A histidine on a loop of the target, next to a proline, marked the site for this minibinder. The target was an IclR family transcriptional regulator from Actinomycetes, possibly a single domain of it. All structures and binding effects described here were inferred by computation, and none was observed in an experiment.

Target sequence: MKALTIGLRGTGEQDLRDLARPVVKRLAAETDETVHFSLRDGDDIVVIAREDSTQAVRVFVEVGSRVPLRASSTGLAILAGLAPEEVDEVLRNPVDSFPEPIPSARELRAEIARTAERGYALNGSAWFRPHVTSLGAAVRNAAGRPFAGLTLAIPEMRFAPADEARLARLTMDAAEELSELISSA

Starting binder sequence: MSKEKEEVKEFAEYILKKVKEALKKGKVSDKEVAKILAELIFILDGDYIDEFAEYIAKNPEFKEKFNNDPDNFKEIYDILLEVLKKIKEERKKN

In silico complex, binder last:
Amino acid sequence: MKALTIGLRGTGEQDLRDLARPVVKRLAAETDETVHFSLRDGDDIVVIAREDSTQAVRVFVEVGSRVPLRASSTGLAILAGLAPEEVDEVLRNPVDSFPEPIPSARELRAEIARTAERGYALNGSAWFRPHVTSLGAAVRNAAGRPFAGLTLAIPEMRFAPADEARLARLTMDAAEELSELISSA
Amino acid sequence: MSKEKEEVKEFAEYILKKVKEALKKGKVSDKEVAKILAELIFILDGDYIDEFAEYIAKNPEFKEKFNNDPDNFKEIYDILLEVLKKIKEERKKN
Repeated sequence: MKALTIGLRGTGEQDLRDLARPVVKRLAAETDETVHFSLRDGDDIVVIAREDSTQAVRVFVEVGSRVPLRASSTGLAILAGLAPEEVDEVLRNPVDSFPEPIPSARELRAEIARTAERGYALNGSAWFRPHVTSLGAAVRNAAGRPFAGLTLAIPEMRFAPADEARLARLTMDAAEELSELISSA
Repeated sequence: MSKEKEEVKEFAEYILKKVKEALKKGKVSDKEVAKILAELIFILDGDYIDEFAEYIAKNPEFKEKFNNDPDNFKEIYDILLEVLKKIKEERKKN
């Protein structure tokens, strides 16, 4: 079984991508929404894999895209599993160049708490891209530390609040499956 | 109607809804319509831009809704068509 050898993001990225691929494909097939798998890199996440919805109207975010932890559902899901002092450090660092509004530290702490309570992050369209709803769950290493995440990116026109619980369960289950695969590799 | 054509129709109706919401907040300019289209067109598969333009231009119910509305929707329809034509031309160059 191929192991997640060293935890260094750059050298293990292709192995993580390969391990995630069947999980990402299955989640995309089950939801028919675009799925992104992203790694934490400092105060940001970087998209390393995606599977597109088959629909003519769908979200597209390029592999290699970088988004602040503070501005993404993947980032919120990661922050919700970190120690308080690490959260404090991320929230202290400025994010001045991001073109979209980023919530205040107070708003982020409230959202991190809600995320920790329910097990997934949910952001409206204003956080990453207008007219997109994102739902994210953290992926954890063997020590239980969040280092990555899976995200559904859904056009707002298709996001029905009645579907939230189902989509969240599918996403959280996929993230747990991937966490287990990574721990066993 | 194919599933893809239904999706294009739903997308067009969603754009109309967003333009109408902007109009209720105040007057909508060419730049505001262009901004709404620019934000939304990136979630439409580029292969369907021509089909979207045809739906906007040729659908009598959609066109009539704009042309006959006493609340200035006719002007907004003309702006929508003009902006969409420009986007279509820019996409064909790539």

The histidine was the target's H131. The site also included P130, a loop from Q55 to F60, and the stretch from P155 to R158. The binder faced it mainly with helices 1 and 2 and the loop after helix 2. Each variant was compared with the parent sequence, meaning the best design up to that point.

The first swap was G to P at position 46, in binder helix 3, where the glycine had no steady target contact. Predicted affinity was higher, and P46 was kept. The proline made no steady contact either, so any benefit was probably indirect, perhaps a stiffer backbone beside the binder's D45, which held the target's A56 and R58.

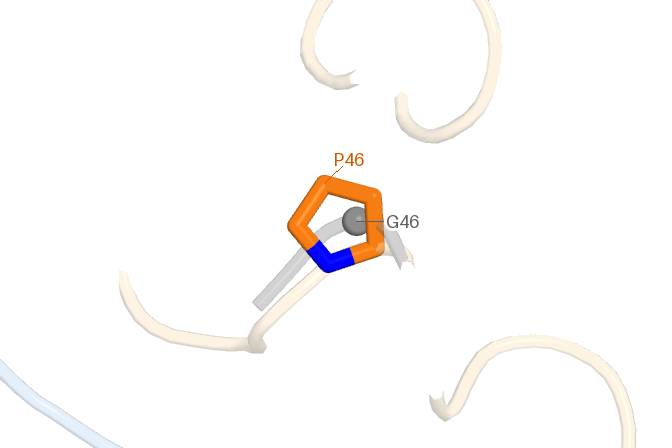
G to P at position 46, with no target residue near enough to draw; close-ups show the old side chain in gray, the new one in orange and target residues in blue. Here and below, any dashes link polar atoms that lie close in one sampled model; a bond that most other predictions lack is treated as absent in the text.

The binder's loop residue L44 only grazed the target's A56, V57 and F60. With L to F at position 44, the modelled interaction got much weaker. No reliable bound arrangement emerged, possibly because the ring was too bulky for this spot.

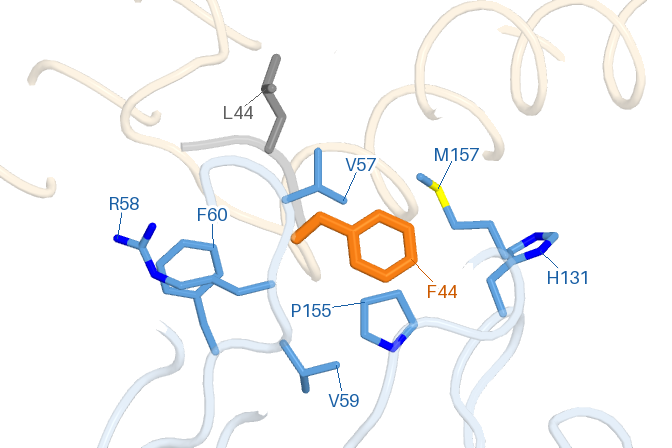
L to F at position 44, laid onto the parent's pose, with target residues including V57, F60 and P155.

E to N at position 39 changed a helix 2 residue that packed against the target's P130 and hydrogen-bonded to H131. This variant scored below the parent sequence. Asparagine still bonded to H131 but lost P130, suggesting that the glutamate's extra reach mattered. A new hydrogen bond from the binder's Y14 to the target's E156 did not compensate.

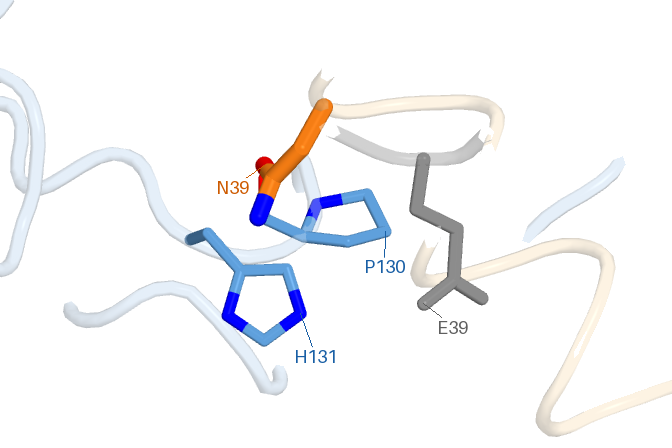
E to N at position 39, with the target's P130 and H131.

In binder helix 1, Y14 rested on the target's M157. The swap of Y to E at position 14 had a strongly negative predicted effect. The complex could not be modelled with confidence. Aromatic rings pack well against methionine, and this swap likely gave up that packing while bringing a negative charge near the target's E156.

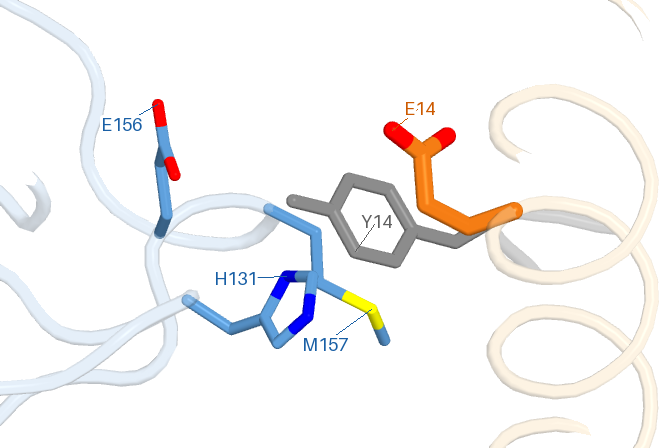
Y to E at position 14, with the target's H131, E156 and M157.

On the same helix, E7 lay against the target's Q55 and A56 and hydrogen-bonded to the A56 backbone. After E to A at position 7, predicted binding was weaker. Alanine only brushed A56 and V57, and losing the hydrogen bond was a likely cost, even though the bond from Y14 to the target's E156 appeared again.

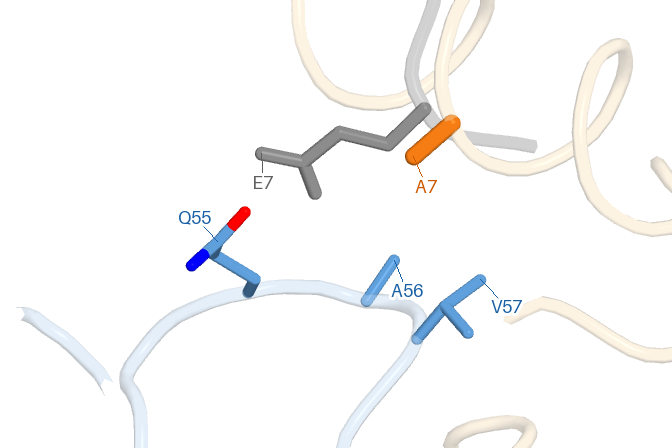
E to A at position 7, with the target's Q55, A56 and V57.

Y to D at position 14 replaced the ring that lay on the target's M157 with a short acid. Predicted affinity was far lower. As with glutamate, there was no dependable binding pose, which supported the idea that an acid could not stand in for the ring.

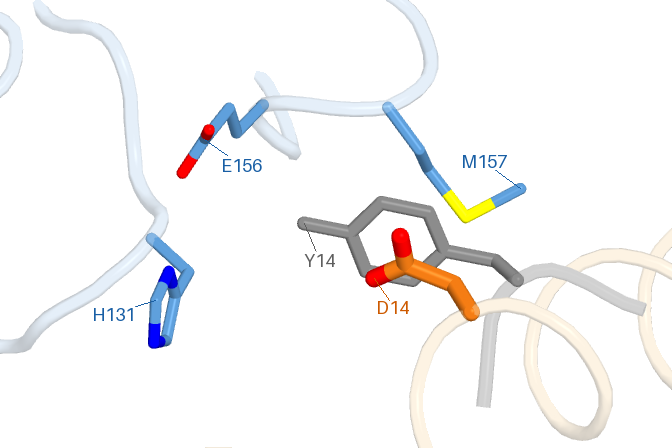
Y to D at position 14, with the target's H131, E156 and M157.

R91, in binder helix 5, packed on the target's F60 but sat near the like charge of R58. With R to V at position 91, the variant scored below the parent sequence. Valine had no steady target contact, while Y14 again bonded to the target's E156. The lost F60 packing may have outweighed any relief from repulsion.

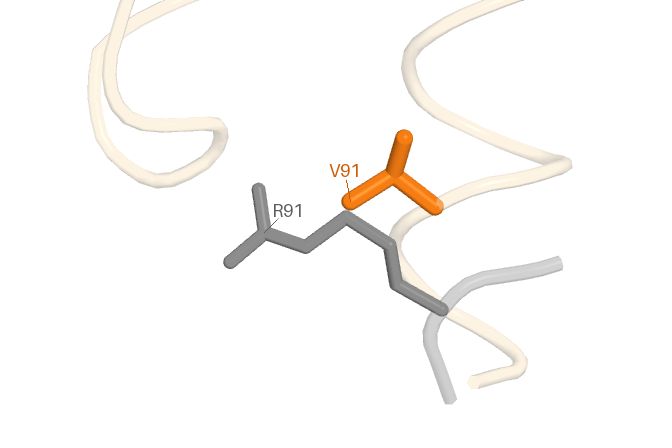
R to V at position 91, with the parent binder laid onto the new pose and no target residue near enough to draw.

E to R at position 39 reversed the charge of the binder residue touching the target's P130 and H131. The predicted effect was negative. Arginine kept P130 and formed a salt bridge with the target's E100, and the binder's Y14 gained contacts with H131 and E156, but position 39 lost its hydrogen bond to H131. Asparagine and arginine had each kept only part of the glutamate's role, so both the packing and the bond seemed to count.

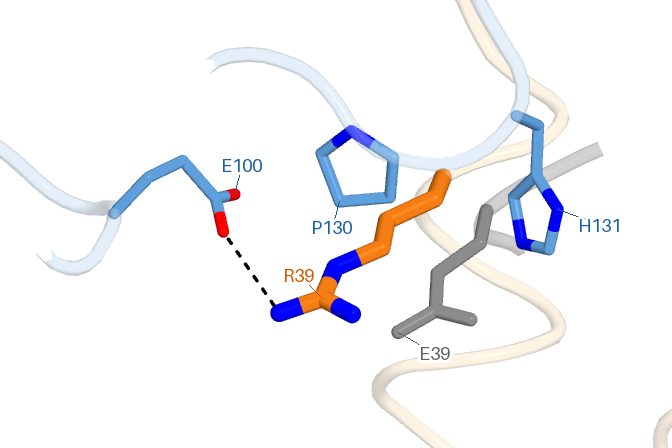
E to R at position 39, with the target's E100, P130 and H131.

Another variant had E to L at position 7, where the glutamate touched the target's Q55 and bonded to the A56 backbone. The modelled interaction got weaker. Leucine packed against Q55, A56 and V57 but could not hydrogen-bond. Together with the alanine result, this suggested that filling the space was not enough.

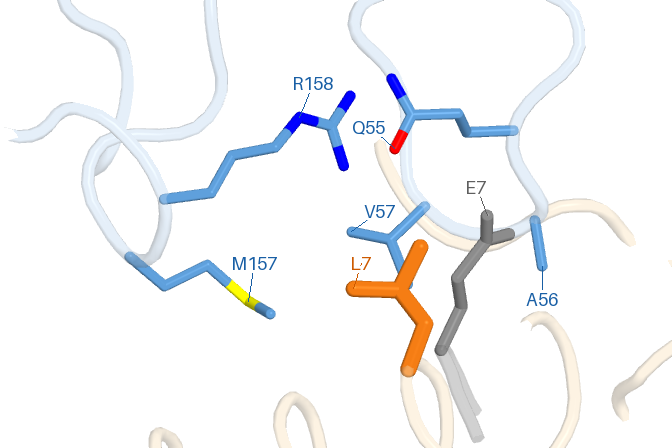
E to L at position 7, with target residues including Q55, A56 and V57.

I43, in binder helix 2, packed on the target's V57 and P155 and made a backbone-to-backbone hydrogen bond with R58. For I to Q at position 43, predicted binding was stronger, and Q43 joined the parent sequence. Glutamine gave up V57, kept the P155 and R58 contacts, and added a hydrogen bond to the H131 backbone. Its amide probably satisfied a polar group that isoleucine could not. Elsewhere, the binder's K35 formed a salt bridge with the target's E100, and E39 came near that same acid.

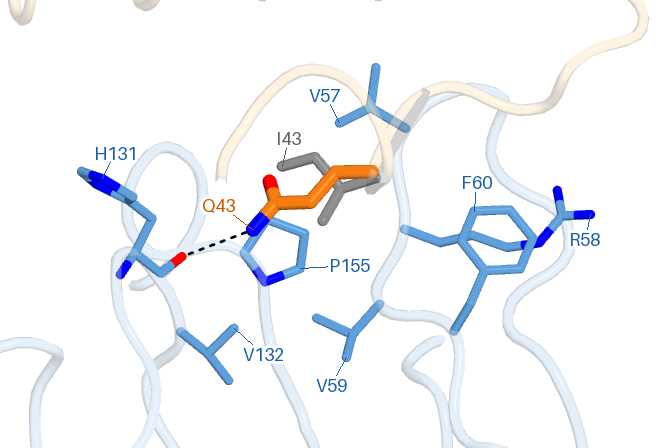
I to Q at position 43, with target residues including R58, H131 and P155.

L to F at position 44 was then tried with Q43 present, the leucine still lightly touching the target's A56, V57 and F60. This variant scored far below the parent sequence. Phenylalanine packed on A56 and V57, and the K35 salt bridge disappeared. Those contacts hardly explained so large a drop, but the ring had now been disfavored in both backgrounds.

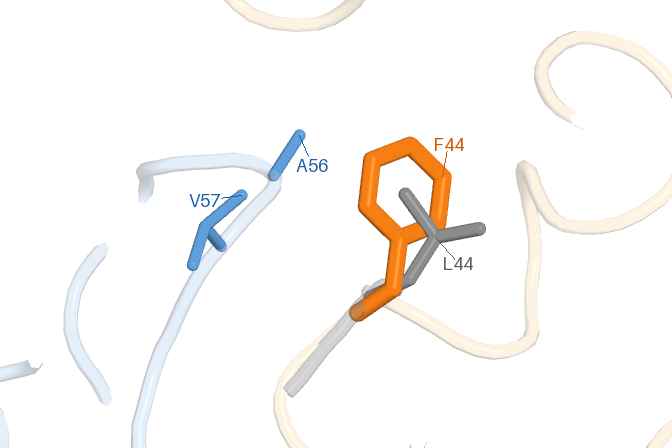
L to F at position 44, with the target's A56 and V57.

E to Q at position 7 removed the charge from the binder residue that touched the target's Q55 and bonded to the A56 backbone. Predicted affinity was about the same, and E7 stayed. Glutamine kept that bond and added others to Q55 and the V57 backbone, while the K35 salt bridge was lost. Hydrogen bonding, more than charge, seemed to be what this position needed.

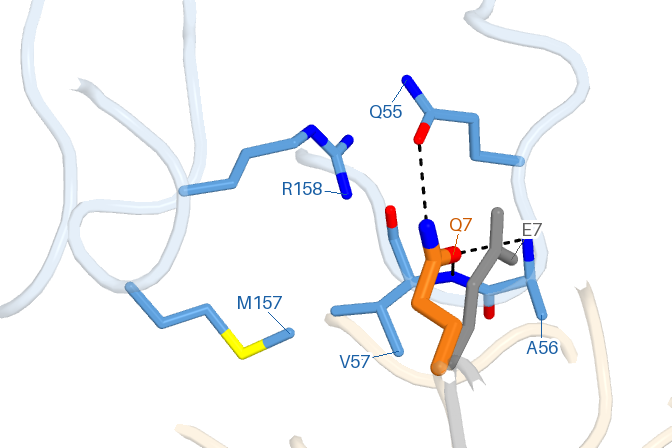
E to Q at position 7, with target residues including Q55, A56 and V57.

One variant combined F to M at position 11, K to D at position 35, L to A at position 44 and Y to M at position 48. On the target, F11 had packed against V57 and M157, K35 had paired with E100, L44 had grazed A56, V57 and F60, and Y48 had rested on A56. Predicted binding was much weaker. No trustworthy complex was obtained. Losing aromatic packing and reversing a charge were both plausible causes, but no single swap could be blamed.

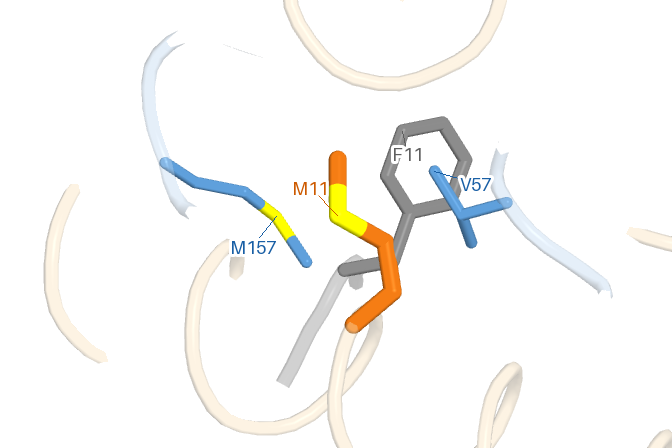
F to M at position 11, one of this variant's swaps, with the target's V57 and M157.

Another set comprised E to P at position 4, E to M at position 10, L to I at position 40 and F to K at position 73. In helix 1, E4 and E10 had lightly touched the target's A56 and M157, respectively. L40 had packed on H131, and the loop residue F73 had no steady target contact. The predicted effect was positive, and all four swaps were carried forward. M10 packed on M157 and I40 on H131, while P4 and K73 had no steady target contact. The binder's Y14 gained a hydrogen bond to H131 and packing on H131 and E156, and the K35 salt bridge was lost. Fuller cover of M157 and H131 may have helped, though the swaps were not tested separately.

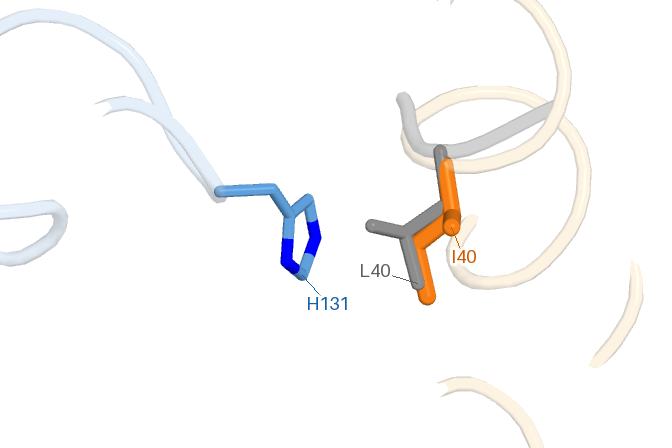
L to I at position 40, one of this variant's swaps, with the target's H131.

V to M at position 8, in helix 1, came with I to L at position 56, in helix 3. Neither original binder residue had a steady target contact. The modelled interaction got stronger, and both were retained. M8 just reached the target's A56, and L56 remained out of contact. The binder's E7 gained a salt bridge with the target's R158, and L44 packed on A56. The pair may have adjusted how the helices sat, but neither could be credited alone.

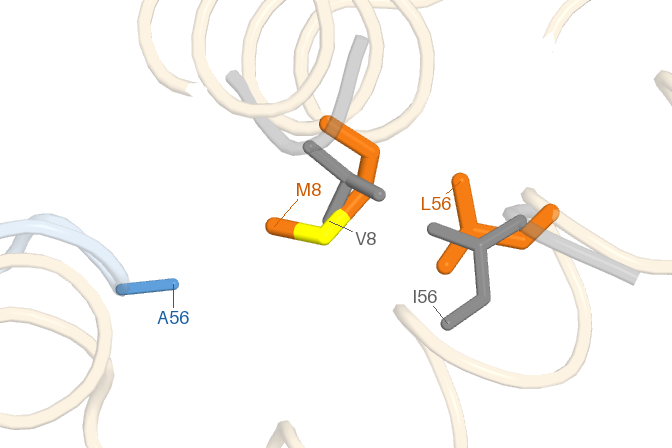
V to M at position 8 and I to L at position 56, with the target's A56.

K to E at position 5 reversed a charge in binder helix 1 that had no steady target contact. The variant scored level with the parent sequence, and K5 stayed. Glutamate made no steady contact either, which probably explained the lack of change.

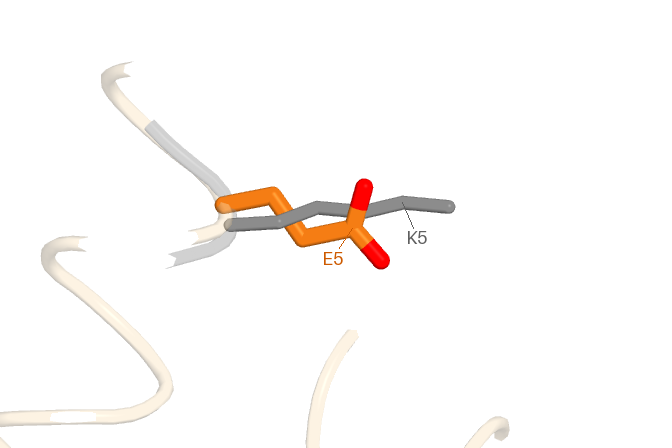
K to E at position 5, with no target residue near enough to draw.

The best design overall therefore carried P4, M8, M10, I40, Q43, P46, L56 and K73. Its predicted affinity was far higher than that of the starting binder, and its interface was modelled with confidence.

Final binder sequence: MSKPKEEMKMFAEYILKKVKEALKKGKVSDKEVAKILAEIIFQLDPDYIDEFAEYLAKNPEFKEKFNNDPDNKKEIYDILLEVLKKIKEERKKN

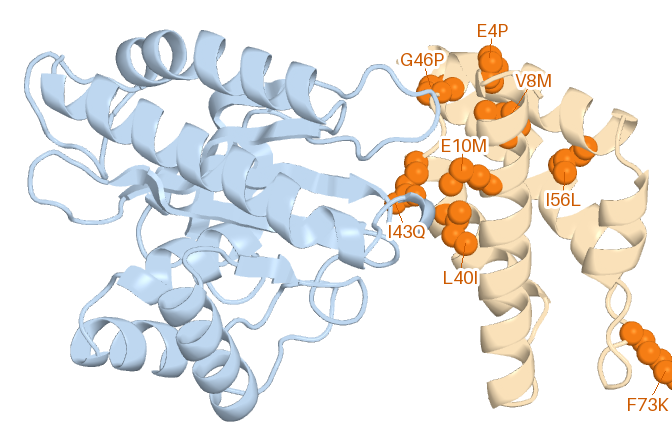
The whole final complex, with the target in pale blue, the binder in pale orange and the side chains that differ from the start as orange spheres.

For this target, the predictions favored hydrogen bonds to exposed loop backbone, combined with nonpolar cover for M157. On the binder, that meant glutamate or glutamine at position 7 for the backbone of the target's A56 and V57, and glutamine at position 43 for the H131 backbone. Tyrosine at position 14 reached the target's M157, H131 and E156, and glutamate at position 39 spanned P130 and H131. In the final model, the binder's M10 and F11 also covered M157, K18 and I40 lay against H131, D45 held A56 and R58, and Y48 rested on A56, though none of these was tested alone. The predictions argued against acids at binder position 14, phenylalanine in place of L44, alanine or leucine at 7, asparagine or arginine at 39, and valine in place of R91.